# Designing a minibinder for fungal trafficking protein particle complex subunit 6B

The surface in question, on fungal trafficking protein particle complex subunit 6B, consists of a strand, the loop leading into it and a neighbouring helix. The binder is a 64-residue miniprotein. Every structure here is a computed model, and every rise or fall in binding is a prediction that no experiment has checked.

Target sequence: MNFAKQIAMAETAQQRFVCDSAMDFLLMETVSLMQEGFDSIEEERDAAYLRMEQLGHRVGMGLAERATRDRPRFADNLEIVKFICKDFWLPLFNKQIDNLKTNHRGVYVLTDSSFKWFSRMSADVAAETPQLALVHSAFPCGLIRGALSSLGVSSSVVAEVAAVPQCTFQIKFR

Starting binder sequence: SEEEEEHIYNLNGNRVKIIRTKDGKVLIYIEDDDGVWVFVDSGDESDWYKNPKDYVKEVLKKLQ

Folding the sequences together gives this model.
Amino acid sequence: MNFAKQIAMAETAQQRFVCDSAMDFLLMETVSLMQEGFDSIEEERDAAYLRMEQLGHRVGMGLAERATRDRPRFADNLEIVKFICKDFWLPLFNKQIDNLKTNHRGVYVLTDSSFKWFSRMSADVAAETPQLALVHSAFPCGLIRGALSSLGVSSSVVAEVAAVPQCTFQIKFR
Amino acid sequence: SEEEEEHIYNLNGNRVKIIRTKDGKVLIYIEDDDGVWVFVDSGDESDWYKNPKDYVKEVLKKLQ
């Protein structure tokens, strides 16, 4: 068991992954294996979700801090969310968020139409129900919340899955 | 066949994405200067189908 070491190694490799997509793949495989390791029948589903969200939070903070270290400060909250949609998302999932919607008052809705995280969880993603797929969204939700925390934003992040493999993230700035 | 509900138009460097929903509507997105697709409006699918390029041109006019 070396999950913390694997995560730290993946975070270090993540600083280089613009130039090395193989390390992106190892990071995602490591996290996928940790989610499979949540196999205790005695564990409550909510507790498992919270643990994965907290892990995502830690990883997201590190990734966003590294990705923004040498950038000018963001002009406003919309620019922060656009960073999440593109520069944060692309290295992690090999695509950007497909669609961003906002009420311009602190609520942002991000849609990934073919969320690659679901396919990495199981080769038979089409057999999963939206409720089961939603459990796998805990780590991605944490990633977003962690990234926003690194940028000085307190938020809540909730995923919705209307139909696999689409995933929608609702972000509320606090 | 494909569940591709997305149509992209490029009019003088302005990229517009139209997504058809199952309830007979279209969702309209504009590619921002940062390369992010940002929602701007929704409309009736039938209005878009009548004259797709003219529909998109009208949308762009209203945003300027």

The starting binder has no reliable modelled position on the target. Each step applies one or more mutations to the running best and is judged against it.

1. What does L27E, in the binder's third strand, do? Predicted affinity increases, and the variant becomes the running best. With leucine there was no dependable pose, whereas E27 forms a salt bridge with the target's K101. Pairing opposite charges plausibly helps settle the binder in one place.

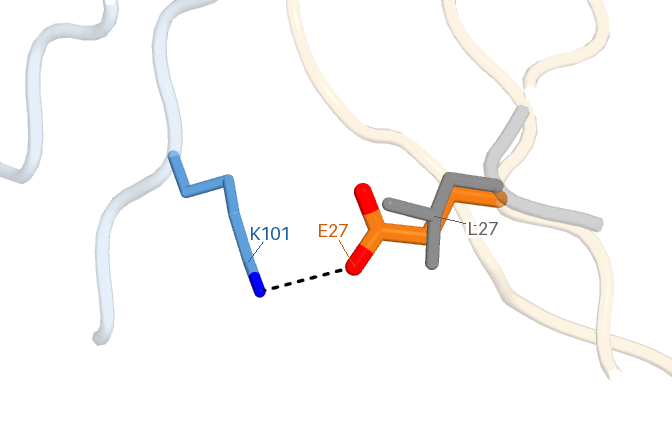
L27E beside target K101, with the old side chain in gray, the new one in orange and the target in blue. In every panel, a dashed line is a polar contact in that particular model; the text follows the consensus of the predictions, so the two can differ.

2. How does V36L, in the fourth strand, fare? The predicted effect is positive, and the mutation is kept. V36 lay against target K82, C85 and L100; L36 retains C85 and L100 but trades K82 for K86 and I97. Its extra reach probably suits this largely nonpolar patch between helix and strand. Nearby, binder D32 and D34 gain salt bridges to target K86, and D34 also rests against it. The binder gives up K17's hydrogen bond to the D98 backbone, Y29's contact with K101 and D32's with K82.

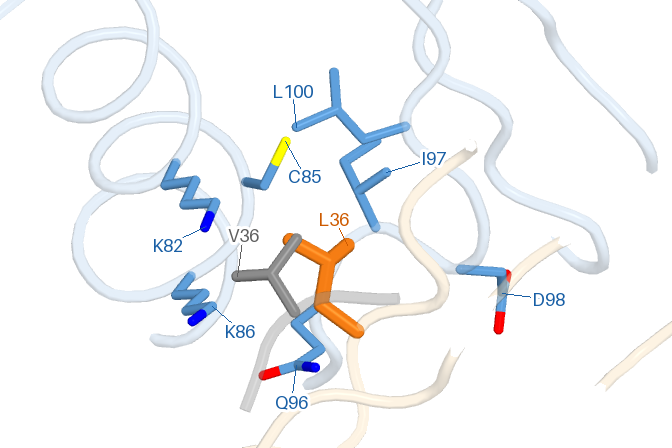
V36L among target K82, C85, K86, Q96, I97, D98 and L100.

3. And E3P, in a loop near the binder's N-terminus? Predicted affinity decreases, so the running best stands. Neither residue has a lasting contact with the target, and the only gain is binder Y29 touching K101. The contacts do not explain the decline.

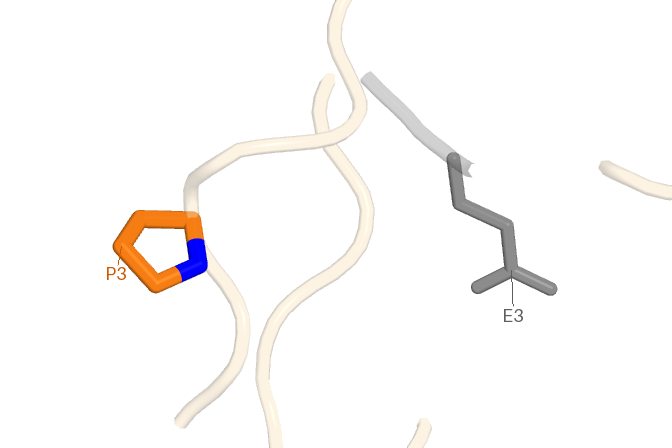
E3P, with the old binder laid onto the new pose and no target residue near enough to draw.

4. What comes of combining E2L in that loop, N14E in the second strand and W37F in the fourth? Together they have a positive predicted effect, and all three are carried forward. Positions 2 and 14 make no steady target contact before or after. F37 keeps the backbone hydrogen bonds that W37 made with target D98 and L100, pairing strand with strand, but loses the tryptophan's packing against D98 and N99. Nothing here clearly explains the gain, and no single mutation can be credited.

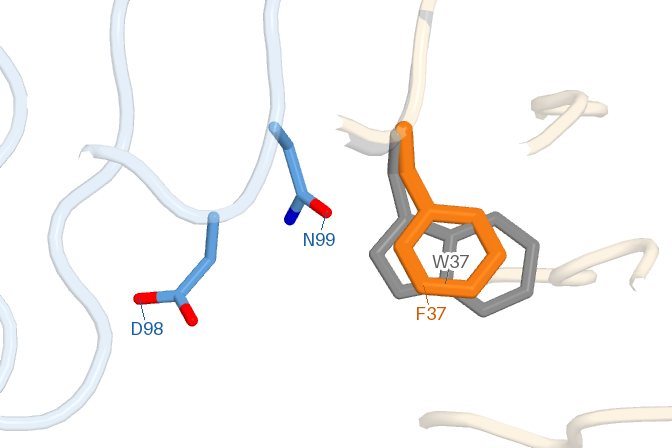
W37F next to target D98 and N99.

5. Where does Y29Q, in the third strand, lead? To a large decrease in predicted affinity, and it is discarded. Y29 rested against target N99, while with glutamine the binder no longer has a trustworthy pose. A flat, rigid ring may give N99 a surface that a flexible amide cannot.

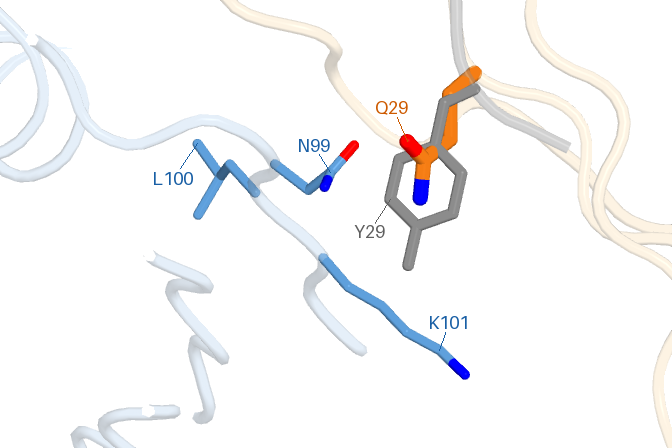
Y29Q with target N99, L100 and K101.

6. What about V38L, in the fourth strand? Predicted affinity increases, giving a new running best. V38 only grazed target K82 and L100, but L38 sits against both, and binder F37 now packs against N99. As at position 36, leucine seems to span a gap that valine leaves open. A lysine such as K82 can be a partner in this, because the stem below its charged tip is hydrocarbon.

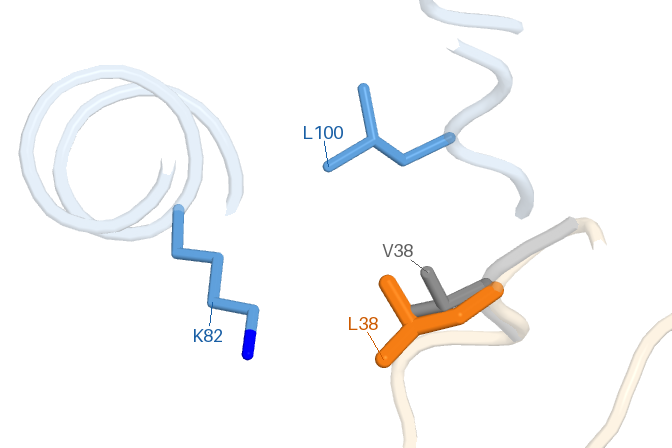
V38L with target K82 and L100.

7. Suppose I18V, in the second strand, comes with L36I and F39L in the fourth? The predicted effect is strongly negative, and none is kept. Position 18 has no stable target contact either way. L36 by now touches target C85, K86, I97, N99 and L100, of which I36 keeps only C85. L39 preserves F39's backbone hydrogen bonding to L100 and its packing on K101. Binder D32 switches its salt bridge from K86 to K82, and G35 gains a backbone hydrogen bond to Q96. Isoleucine branches close to the backbone and may fit this patch poorly, though the blame cannot be divided among the three mutations.

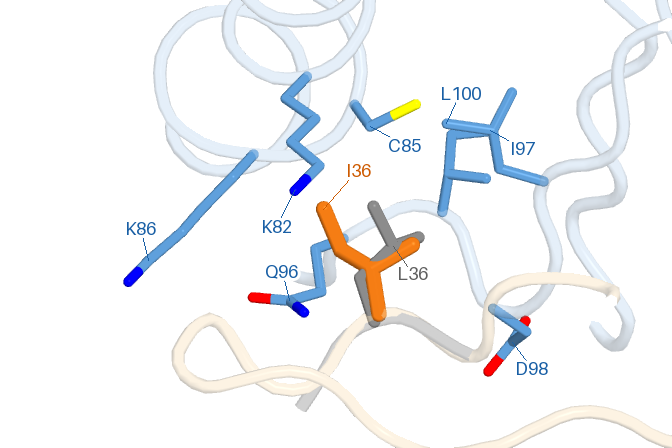
L36I among target K82, C85, K86, Q96, I97, D98 and L100.

8. How does the binder respond to Y55F, in its second helix? Predicted affinity is essentially unchanged, and the running best stays. Neither ring engages the target steadily, so removing the hydroxyl has little to alter at the interface.

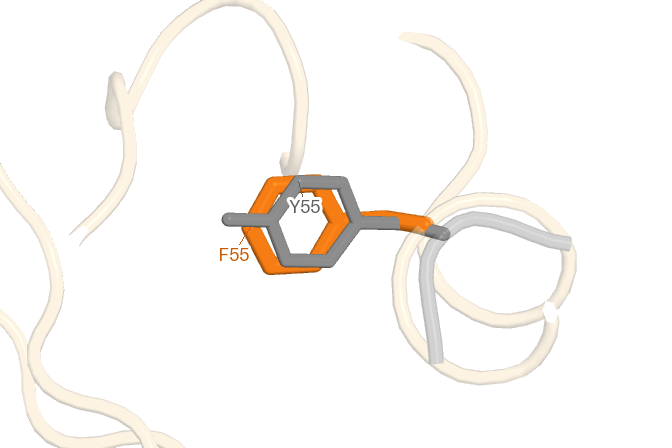
Y55F, with no target residue close enough to draw.

9. What follows from Y9F in the first strand, together with F39V and S42E in the fourth? Predicted affinity decreases sharply, and the set is dropped. Position 9 remains out of steady contact. V39, like F39, hydrogen-bonds through its backbone to target L100 and lies against K101. Where S42 had no regular partner, E42 forms a salt bridge with K101, and binder E27 now packs against that lysine too, while L36 loses N99. An added salt bridge evidently does not guarantee a better prediction, but this step alone cannot say which mutation does the harm.

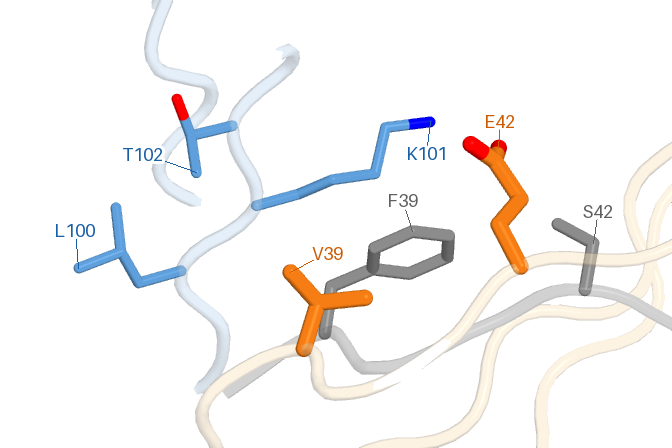
F39V and S42E near target L100, K101 and T102.

10. What if the fourth strand takes L36K, F37D and F39D at once? The predicted effect is heavily negative, and the variant is set aside. Previously L36 occupied the patch around target C85, F37 lay against N99 and F39 against K101; now no credible pose emerges. Charged groups are costly to bury, and aspartate is a poor strand former, so both packing and strand pairing may suffer. The individual contributions are unknown.

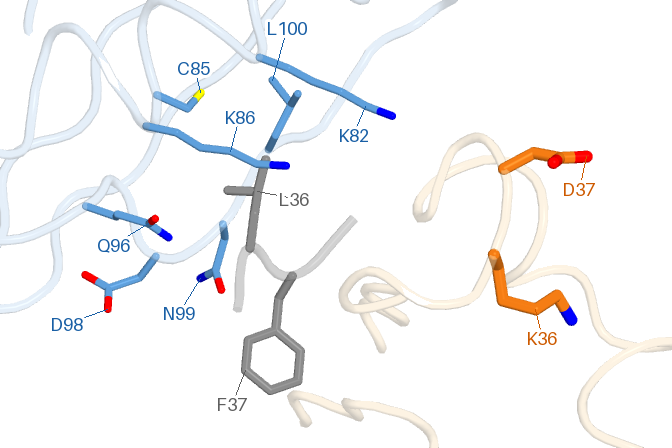
L36K and F37D, with the variant laid onto the earlier design's pose, near target K82, C85, K86, Q96, D98, N99 and L100.

11. What does S42E do by itself? The predicted effect is about neutral, so it is not adopted. Like the serine, E42 holds no steady target contact, and the salt bridge of step 9 does not appear. That bridge apparently depended on the accompanying mutations, and S42E alone does not reproduce that step's loss.

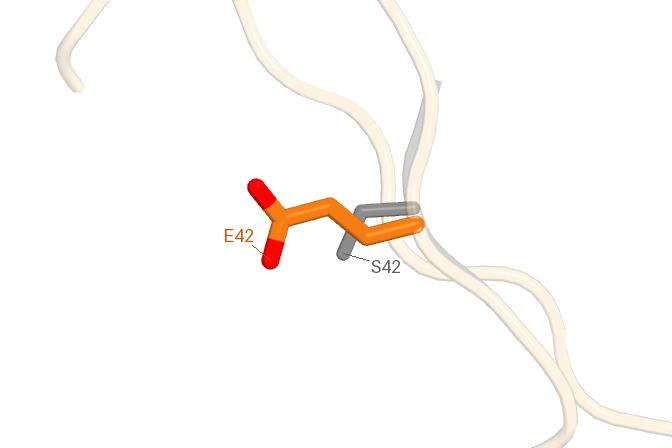
S42E, with no target residue within drawing range.

12. How do the loop mutations E3P and D23N perform alongside V59A, in the second helix? Predicted affinity decreases, leaving the running best in place. None of these positions is in lasting touch with the target before or after, so the contacts offer no explanation. The direction matches E3P in step 3, although the other two mutations may contribute.

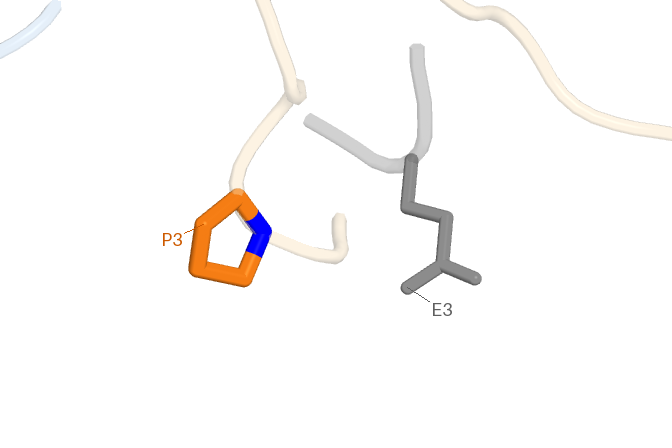
E3P, with the old binder laid onto the new pose and no target residue close enough to show.

13. And F39V on its own? Predicted affinity decreases steeply, and F39 stays. Valine still makes the backbone hydrogen bonding to target L100 and still touches K101. As in step 9, binder E27 gains packing on K101 and L36 loses N99, so this mutation is probably enough to account for that earlier result. A broad ring likely covers the lysine's stem better than a small branched side chain does: having the same partners need not mean fitting them equally well.

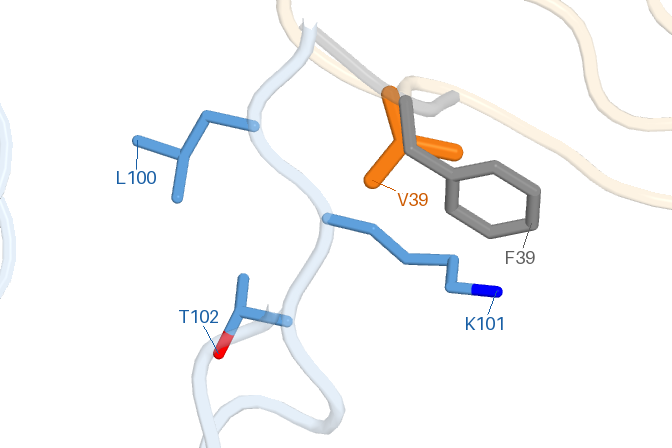
F39V beside target L100, K101 and T102.

14. What happens when E27L restores the starting residue in the third strand? The predicted effect is negative, and glutamate is retained. The salt bridge with target K101 disappears, and leucine merely brushes the lysine. This agrees with step 1 and suggests that the charge pair still matters after the neighbouring packing has changed.

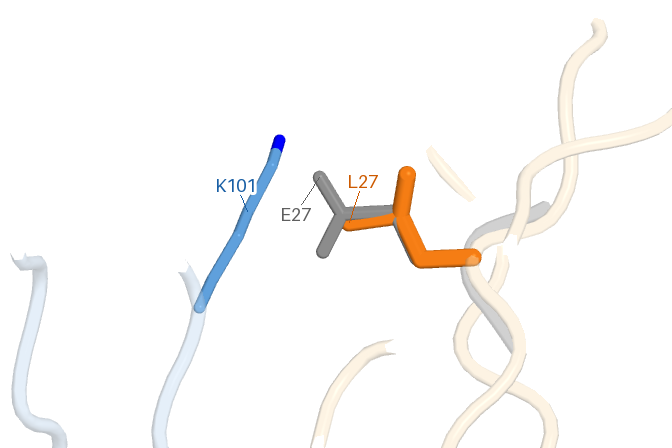
E27L beside target K101.

15. What is the result of F37L, in the fourth strand? A large decrease in predicted affinity, so it is not taken up. L37 keeps the backbone hydrogen bonds to target D98 and L100 and, like F37, packs against N99. However, binder K17 loses the hydrogen bond it has been making to N99. The flat ring may help hold that asparagine in position, though this small contact change only partly explains so large a drop.

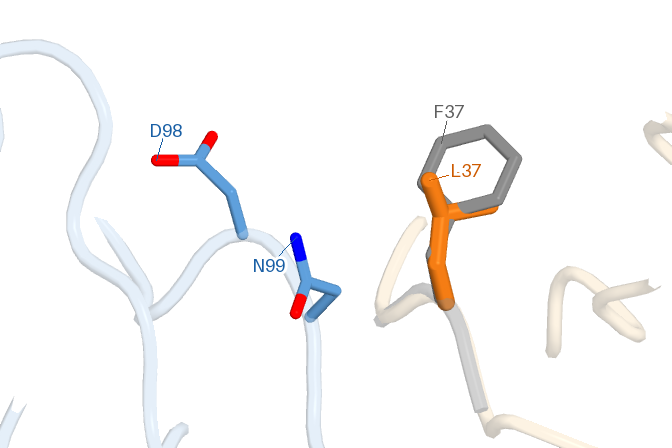
F37L next to target D98 and N99.

16. How does Y29V, in the third strand, turn out? The predicted effect is strongly negative, and Y29 remains. Valine lacks the tyrosine's contact with target N99, finds no steady replacement, and the binder shifts. Binder L38 moves from K82 to L78, F39 picks up N99 and backbone hydrogen bonding to T102, and both K17 and L36 lose N99. Since polar glutamine and nonpolar valine both do badly here, tyrosine's size and shape probably help keep the strands aligned.

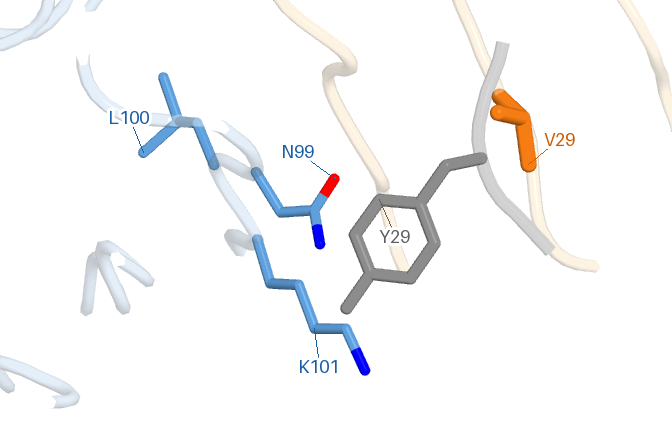
Y29V with target N99, L100 and K101.

The overall best is the design from step 6, carrying E2L, N14E, L27E, V36L, W37F and V38L. Its predicted binding is far better than that of the start, and its interface is modelled with confidence.

Final binder sequence: SLEEEEHIYNLNGERVKIIRTKDGKVEIYIEDDDGLFLFVDSGDESDWYKNPKDYVKEVLKKLQ

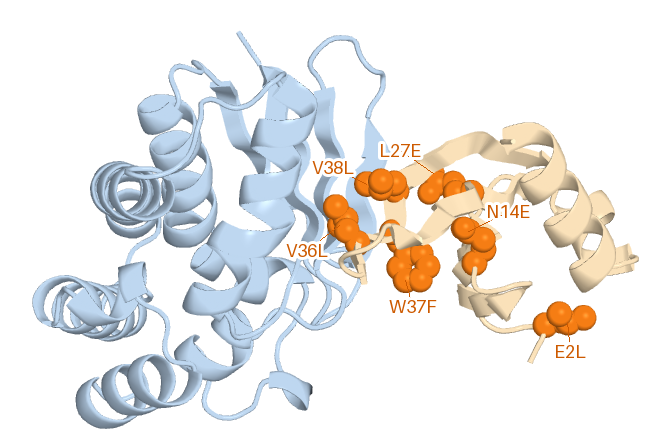
The final complex, with the target in pale blue, the binder in pale orange and side chains that differ from the start as orange spheres.

So what does this target want? The predictions favor a binder strand that pairs with the target's, the backbone of binder position 37 bonding to D98 and L100 and that of 39 to L100. They favor leucines at 36 and 38, reaching the patch formed by target K82, C85, K86, I97 and L100. They also favor aromatic rings along the target strand: binder Y29 and F37 against N99, and F39 against K101. Around this core, an acidic residue at 27 pairs with K101. Binder D32 and D34 pair with K86, D34 also makes a backbone hydrogen bond to Q96, and K17 bonds to N99, although these three residues were never varied.

The predictions argue against replacing the rings at 29, 37 or 39 with smaller nonaromatic side chains, shortening 36 or 38 to valine, and removing the charge at 27. Loading 36, 37 and 39 with charges together also fares badly, as do proline at 3 and, on less direct evidence, isoleucine at 36.